The target is a DNA-binding protein from Alphaproteobacteria, possibly a single domain of it.

Target sequence (residues cited without a prefix): MMKLRTAAQYCDLAPANFMREVAAGRLSLPVQLGGDDHWDREALDLDLSRLSGAVDDWRKDQPGLAAA

Starting antibody Fv (heavy chain H: and light chain L:, each numbered sequentially): VH: EVQLVESGGGLVQPGGSLRLSCAASGFTISDYSMVWVRQAPGKGLEWVAFIDGEDGDQYYADTMKGRFTISRDNSKNTLYLQMNSLRAEDTAVYYCTRLSYTTFTYDVWGQGTLVTVSS VL: DIQMTQSPSSLSASVGDRVTITCSASSSINVVYWYQQKPGKSPKPWIYRTSNLESGVPSRFSGSGSGTDFTLTISSLQPEDFATYYCQHNDYPISTFGQGTKVEIK

The predicted pose of the binder on its target:
């Protein structure tokens, strides 16, 4: 679960651009956690997959380079 | 209790100026994007001006550019709309409102303040 | 710029009737937002992201649509439902409202 700045950074968007994508319905709404709005990482992953046109493919879950 | 209260409306001649205030209580205005929306008598809602809660950037409808200025005073928890070069077409009830980050609707509205621009 | 056009501009219906309000966008969009405004009052948020009811909105209200055509439906009109309903496109930071649909009860 990620607050606004972390969620925007996760999507590689400036906060204002992240907000535009949420308002437009392309990214999921937050949920309340601890009295604040938080975005679920899996929900954003699914949103990004739809936007990129990626198809479900079990091979995409295979390990790639995980090093920083 | 979350509340917005507008003030500063009144009768003004064309070419005149007016400053509207919007006092917030129950929340901190700098934590939110804030919006001015107007409604001419018997007409619909029109977006006027917006101040971004994250970066403080300001945005205006094309017809208000250069004439209207949105600002906030965080120490007073108050939003402002400075209106210059007023025209008859600016006659409306002016609402301040807040963008909800939960639903992305404008969730809190003041009662509105009437601005009448008339000779 | 996205234009939002509501239809009808006004309607009159009886208690218990099914009422449908249409909102058309000038080009394809993903979601719309709806507001209710009663005479002499400020607007209230009503439906967000096309189909989600705001807290306290009666279940007789529903929203649907995609692309350019969106609807707000009242399954069984009640006396407290007479108001003007506005659709909105939110292209943060800019918003565009429809011209409104006035619902009157006879």
């Amino acid at each position: 679960m990620m607050k606004l700045r972390t969620a925007a950074q996760y999507c590689d968007l400036a906060p204002a651009n992240f907000m535009r994508e949420v308002a437009a319905g392309r990214l999921s709404l937050p949920v309340q956690l601890g009295g604040d709005d938080h975005w679920d990482r899996e929900a954003l992953d699914l949103d990004l997959s739809r936007l990129s046109g990626a198809v479900d493919d079990w091979r995409k879950d295979q390990p790639g380079l995980a090093a920083a | 209790e979350v509340q917005l209260v507008e003030s500063g409306g009144g009768l003004v001649q064309p070419g005149g100026s007016l400053r509207l205030s919007c006092a917030a209580s129950g929340f901190t205005i700098s934590d939110y994007s804030m919006v001015w929306v107007r409604q001419a008598p018997g007409k619909g809602l029109e977006w006027v001006a917006f101040i971004d809660g994250e970066d403080g950037d300001q945005y205006y409808a094309d017809t208000m550019k250069g004439r209207f200025t949105i600002s906030r005073d965080n120490s007073k928890n108050t939003l402002y709309l400075q209106m210059n070069s007023l025209r008859a077409e600016d006659t409306a009830v002016y609402y301040c409102t807040r963008l909800s980050y939960t639903t992305f609707t404008y969730d809190v509205w003041g009662q509105g303040t009437l601005v009448t621009v008339s000779s | 710029d996205i234009q939002m056009t509501q239809s009808p501009s006004s309607l009159s219906a009886s208690v218990g009737d099914r009422v449908t309000i249409t909102c058309s966008a000038s080009s394809s969009i993903n979601v719309v937002y709806w507001y209710q405004q009663k005479p002499g009052k400020s607007p209230k948020p009503w439906i967000y992201r096309t189909s989600n009811l705001e807290s306290g909105v009666p279940s007789r209200f529903s929203g649907s649509g995609s692309g350019t055509d969106f609807t707000l439906t009242i399954s069984s009109l009640q006396p407290e439902d007479f108001a003007t309903y506005y659709c909105q496109h939110n292209d943060y930071p800019i918003s565009t409202f429809g011209q409104g649909t006035k619902v009157e009860i006879k």

Every structure and outcome here is computed, and none comes from a binding measurement.

Q: How does the starting design respond to H:Y101E with L:Y33H?

A: It scores far below this parent. H:Tyr101 in CDR-H3 packs on Met19, whereas glutamate brings a negative charge near Asp37, probably an unfavorable exchange. In CDR-L1, histidine loses the hydrogen bond from L:Tyr33 to the Ala23 backbone. Light-chain packing on Ala16, Ala23 and Ala24 also recedes.

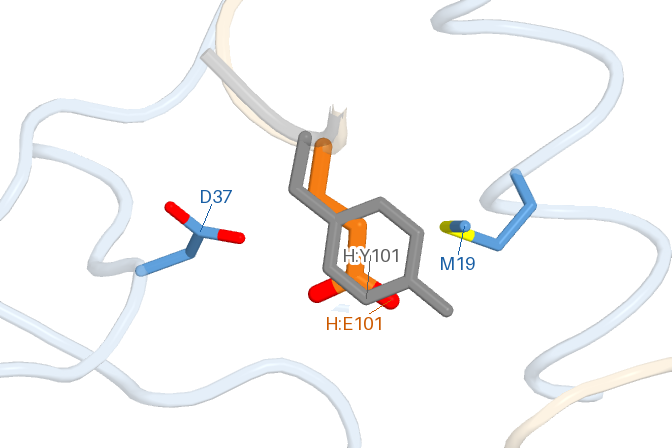
H:Y101E near Met19 and Asp37, with the parent laid onto the new pose and the old side chain gray, the new orange and target residues blue. In every panel, a dashed line is a polar contact in that particular model; the discussion ignores those that don't recur across predictions.

Q: What do H:F104M and L:N30L do together?

A: The calculation favors this design, which becomes the parent. Methionine in CDR-H3 keeps phenylalanine's packing on Met19, Val22 and Ala23, though not Leu29. In CDR-L1, leucine packs on Arg26, which asparagine only grazes. The gain may come from leucine meeting the nonpolar stem of that arginine, or from methionine's flexibility.

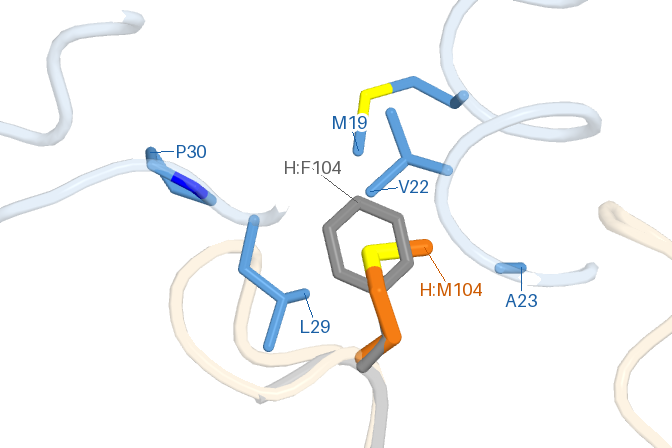
H:F104M among Met19, Val22, Ala23 and Leu29.

Q: How does L:Y33F with L:Y92W compare?

A: This pair is predicted to bind worse. Phenylalanine lacks the hydroxyl that bonds to Ala23. Tryptophan in CDR-L3 preserves L:Tyr92's packing on Ala16, Met19 and Arg20 and its backbone hydrogen bond to Arg20. Packing on Pro15 and Ala24 disappears elsewhere, so the larger ring may shift the fit.

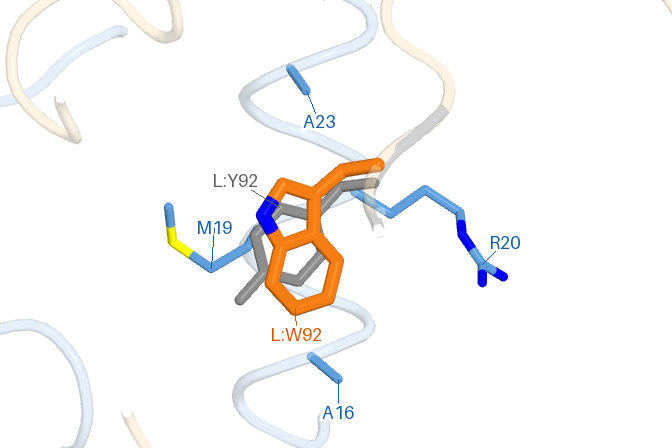
L:Y92W beside Ala16, Met19 and Arg20.

Q: What follows from H:S33D and H:D55E?

A: The design scores above the parent and replaces it. H:Glu55 in CDR-H2 forms a salt bridge with Arg5 that aspartate does not, plausibly through its longer reach. Position H:33 in CDR-H1 has no lasting contact either way. H:Glu54 trades packing on Leu4 and Pro15 for Arg5, H:Tyr101 gains Asp37, and H:Thr102 loses a hydrogen bond to Gln32.

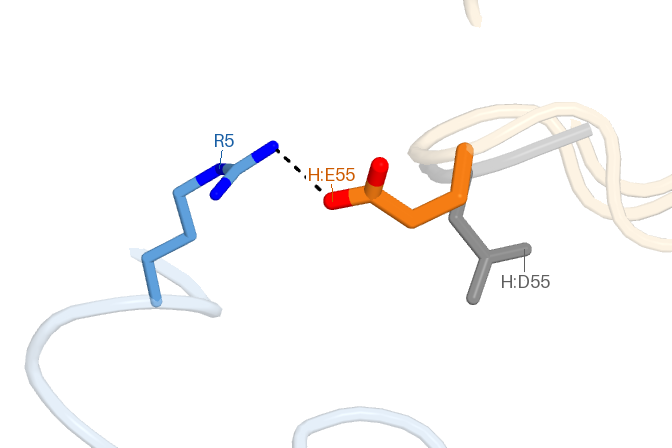
H:D55E and Arg5, with the parent laid onto the new pose.

Q: What is the effect of H:Y101F, H:T103V and L:D91H?

A: The result is inferior by the score. Phenylalanine keeps Met19 but loses Asp37, and H:103 only brushes Leu29 with either residue. In CDR-L3, histidine replaces the salt bridge from L:Asp91 to Arg20 with simple packing. These losses apparently outweigh H:Thr102's new hydrogen bonds to Gln32 and Asp37.

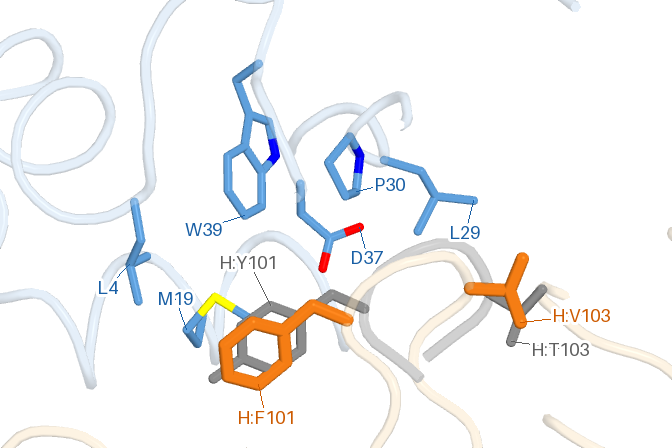
H:Y101F and H:T103V near Met19, Leu29 and Asp37.

Q: What happens with H:D31S and L:I94L?

A: They are predicted to be tolerated, scoring about level with the parent, which is kept. Neither position, in CDR-H1 and CDR-L3 respectively, holds a steady contact before or after, which probably explains the indifference.

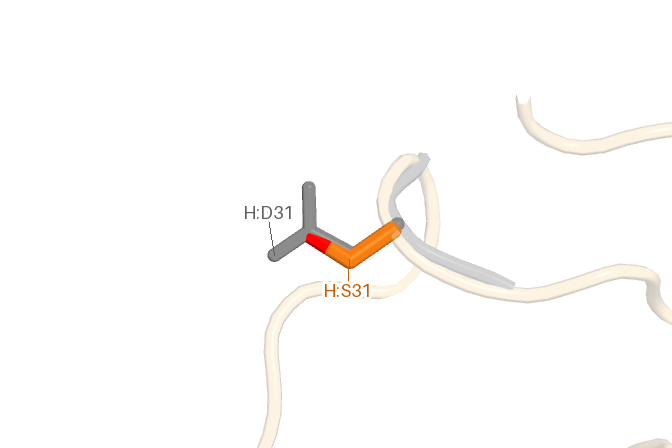
H:D31S, with no target residue close enough to draw.

Q: How do H:T102Y and L:Y92R fare?

A: The calculation strongly disfavors them, despite added contacts. Tyrosine in CDR-H3 packs on Pro30, Val31 and Gln32, where threonine makes only glancing contact. L:Arg92 keeps the old packing and hydrogen-bonds to the Ala16 backbone, but loses the backbone bond to Arg20. The H:Glu55 salt bridge and packing on Arg5 and Ala24 also vanish, suggesting that the new side chains unsettle the wider interface.

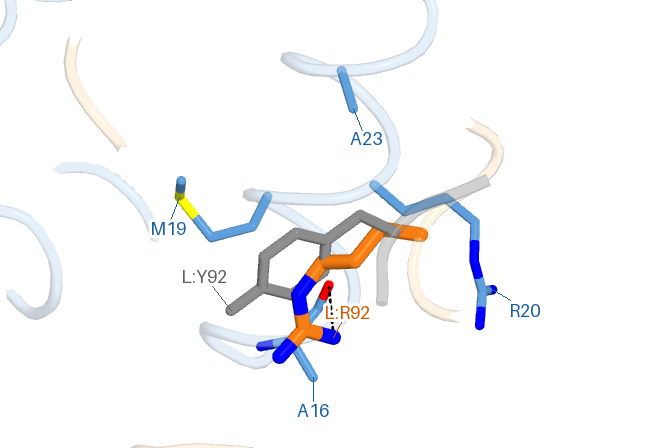
L:Y92R beside Ala16, Met19 and Arg20.

Q: What comes of H:Y59E, H:Y101L and L:R49L?

A: The design scores far below the parent, with no reliable pose. In the parent, H:Tyr59 in CDR-H2 skims Ala16 and H:Tyr101 packs on Met19 and Asp37. L:Arg49 in CDR-L2 hydrogen-bonds to the backbones of Val22, Leu27 and Ala66 and packs on Gly25, Leu29 and Ala67, though near the like-charged Arg59. Leucine's side chain cannot make such bonds, but the responsible mutation is unresolved.

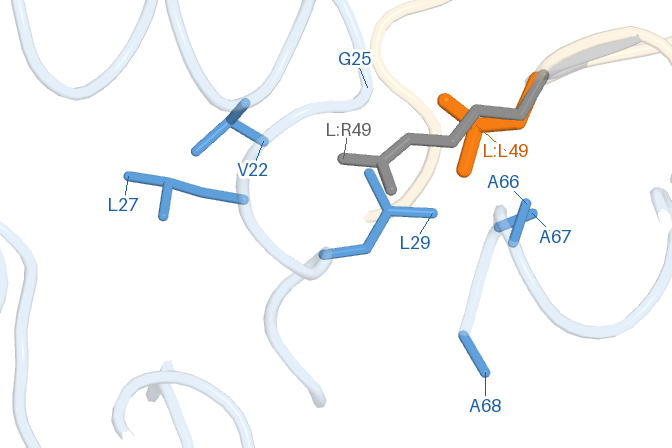
L:R49L near Val22, Leu27 and Leu29, with the variant laid onto the parent's pose.

Q: Where do H:T102I, L:R49V and L:Y92E leave the design?

A: They are predicted to be very damaging, and the binder cannot be placed with confidence. H:Thr102 has only light contacts to lose, but valine removes L:Arg49's hydrogen-bonding group, and glutamate removes the ring lying on Ala16, Met19 and Arg20. Disturbing both sites together may be too much.

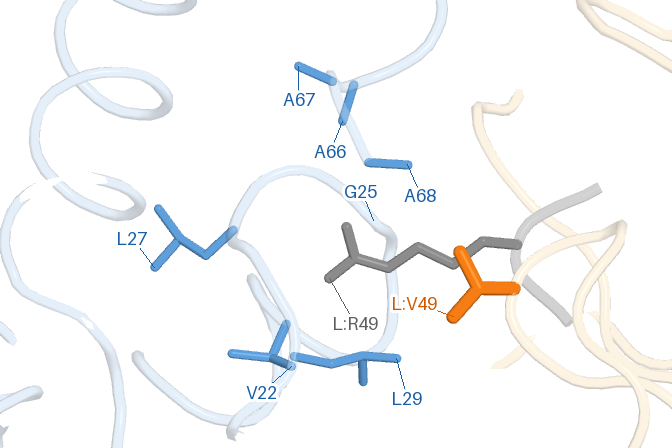
L:R49V near Val22, Gly25, Leu27 and Leu29.

Q: What do L:L30Q and L:N90Q bring?

A: The score is essentially unchanged, and the parent stays. L:Gln30 still packs on Arg26, and L:Gln90 in CDR-L3 still packs on Ala23. Reaching Arg26 may therefore matter more than being strictly hydrophobic.

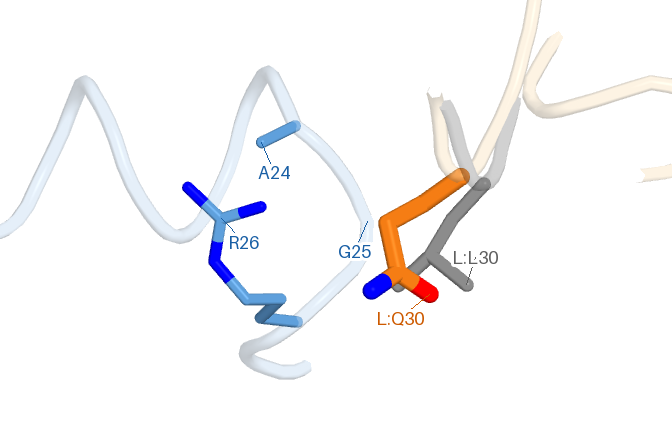
L:L30Q beside Ala24, Gly25 and Arg26.

Q: How does the calculation treat H:I29V, H:Y32K and L:E54L?

A: It favors them, and all three carry forward. H:29 in CDR-H1 and L:54 in CDR-L2 have no stable target contact before or after. H:Lys32 just reaches Asp37, unlike the tyrosine, and H:Thr102 gains packing on Pro30. Attraction between lysine and aspartate may help, but these modest changes do not clearly explain the gain.

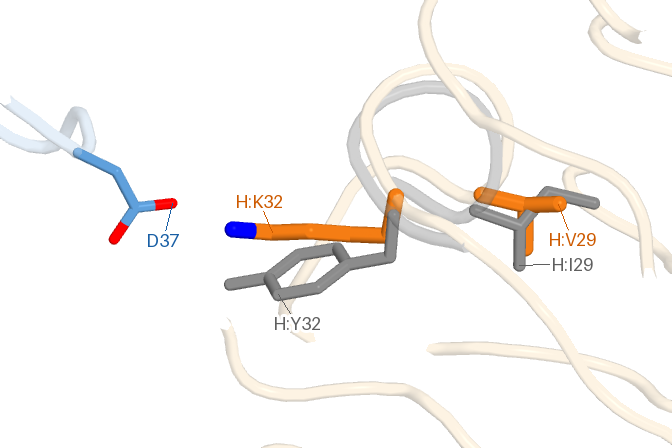
H:Y32K and H:I29V, shown with Asp37.

Q: What results from L:Y92N with L:P93E?

A: This design is predicted to bind much worse. Asparagine packs only on Arg20, giving up Ala16, Met19 and the backbone hydrogen bond. L:Glu93 forms a salt bridge with Arg20, which proline hardly meets, but L:Asp91 loses its own. The design seems to swap one salt bridge for another while surrendering the ring's broad coverage.

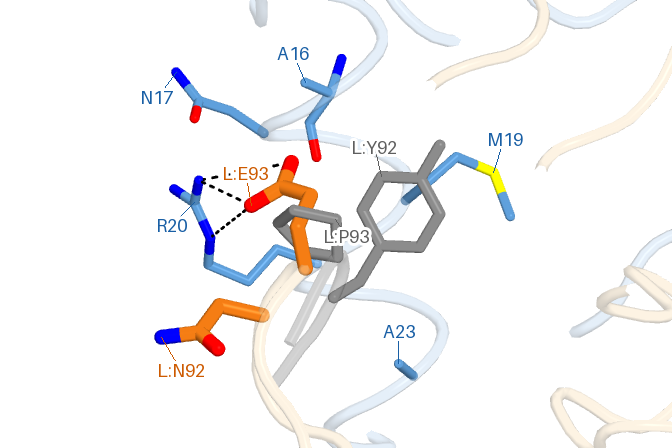
L:Y92N and L:P93E near Ala16, Met19 and Arg20.

Q: What happens on returning to the starting residues with H:M104F and L:L30N?

A: The reversal scores below the parent, agreeing with the earlier gain. Both residues at H:104 now pack on Met19, Val22, Ala23 and Leu29. Asparagine gives up the packing on Arg26, and H:Thr102 loses Pro30. Since the pair again changes together, neither mutation's share is known.

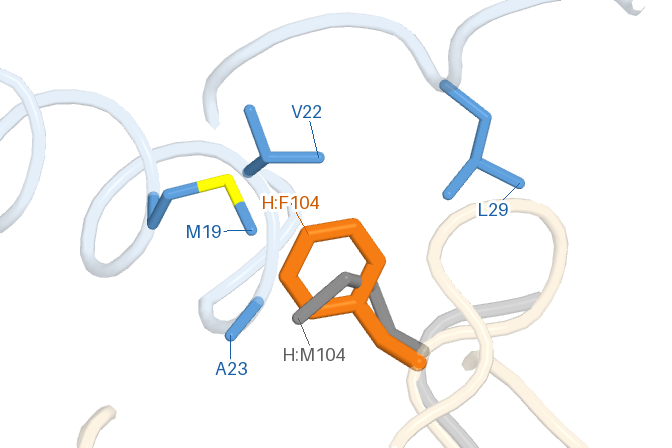
H:M104F among Met19, Val22, Ala23 and Leu29.

Q: How does H:M104A with L:V31R perform?

A: It is far inferior by the score and yields no dependable pose. Alanine is probably too small to cover methionine's hydrophobic patch. In CDR-L1, L:Val31 lies against Ala24 and Gly25, where a long, charged arginine may fit poorly. Either could account for the drop.

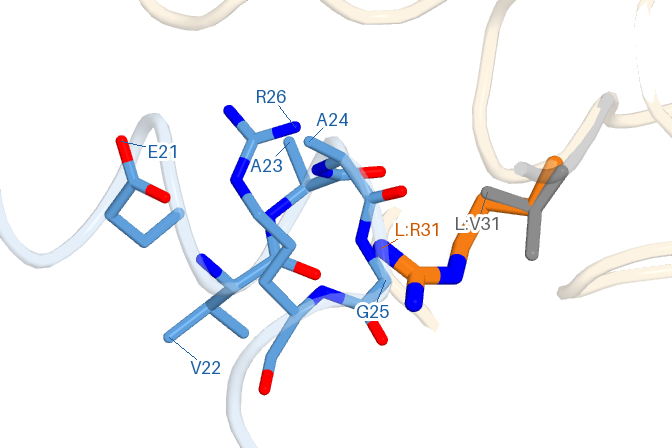
L:V31R near Ala24, Gly25 and Arg26, with the variant laid onto the parent's pose.

Q: What is the outcome of L:Y33S with L:R49T?

A: The pair is predicted to be tolerated, scoring about the same, and the parent is retained. Serine loses the hydrogen bond to Ala23. Threonine loses those to Val22 and Leu27 and only grazes Leu29, while L:Val31 loses Ala24. The contacts do not explain this tolerance, but it cautions against blaming earlier drops on those lost bonds alone.

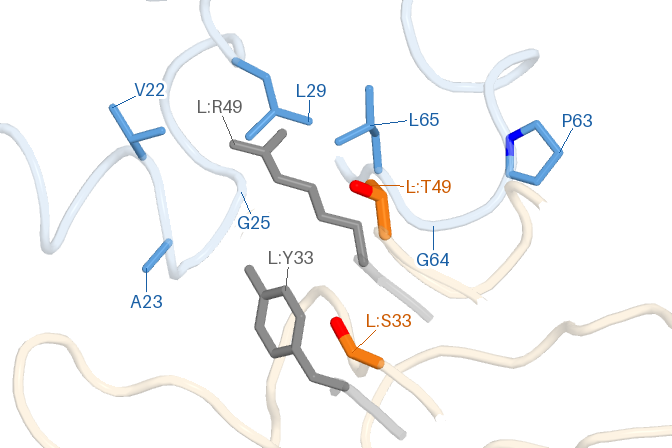
L:R49T and L:Y33S near Val22, Ala23, Gly25 and Leu29.

The best design carries H:I29V, H:Y32K, H:S33D, H:D55E, H:F104M, L:N30L and L:E54L. It scores far above the start and has a confidently predicted interface.

Its sequence is: VH: EVQLVESGGGLVQPGGSLRLSCAASGFTVSDKDMVWVRQAPGKGLEWVAFIDGEEGDQYYADTMKGRFTISRDNSKNTLYLQMNSLRAEDTAVYYCTRLSYTTMTYDVWGQGTLVTVSS VL: DIQMTQSPSSLSASVGDRVTITCSASSSILVVYWYQQKPGKSPKPWIYRTSNLLSGVPSRFSGSGSGTDFTLTISSLQPEDFATYYCQHNDYPISTFGQGTKVEIK

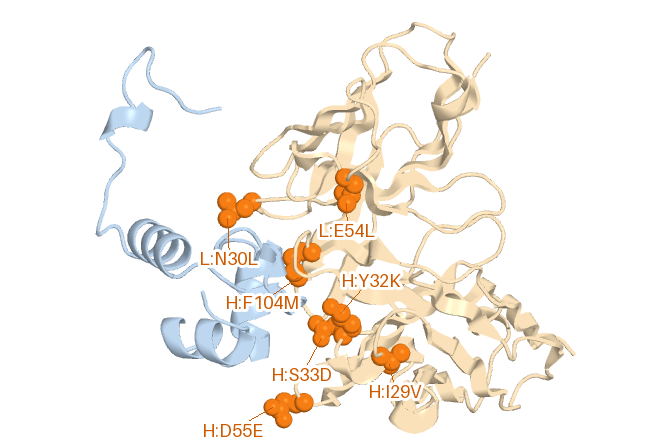
The final complex, with the target pale blue, the binder pale orange and side chains that differ from the start as orange spheres.

For this target, the predictions favor broad coverage of the helical face from Ala16 to Ala24 and the adjoining loop. That means a substantial hydrophobic residue, preferably methionine, at H:104, and tyrosines at H:101 and L:92. Every design replacing either tyrosine scores lower, although always with other mutations present. Small L:Val31 suits Ala24 and Gly25, leucine or glutamine at L:30 reaches Arg26, and framework L:Tyr48 packs on Leu29.

Acidic side chains are favored opposite the target's arginines: H:Glu54 and H:Glu55 at Arg5, and L:Asp91 at Arg20. L:Tyr33 and L:Arg49 bond to the target backbone, yet can give way together to small polar residues.

The predictions argue against negative charge at H:101 near Asp37, alanine at H:104, arginine at L:31, aliphatic residues at L:49, and new contacts gained at the expense of established ones, with the caveat that each is seen only in combination with other changes.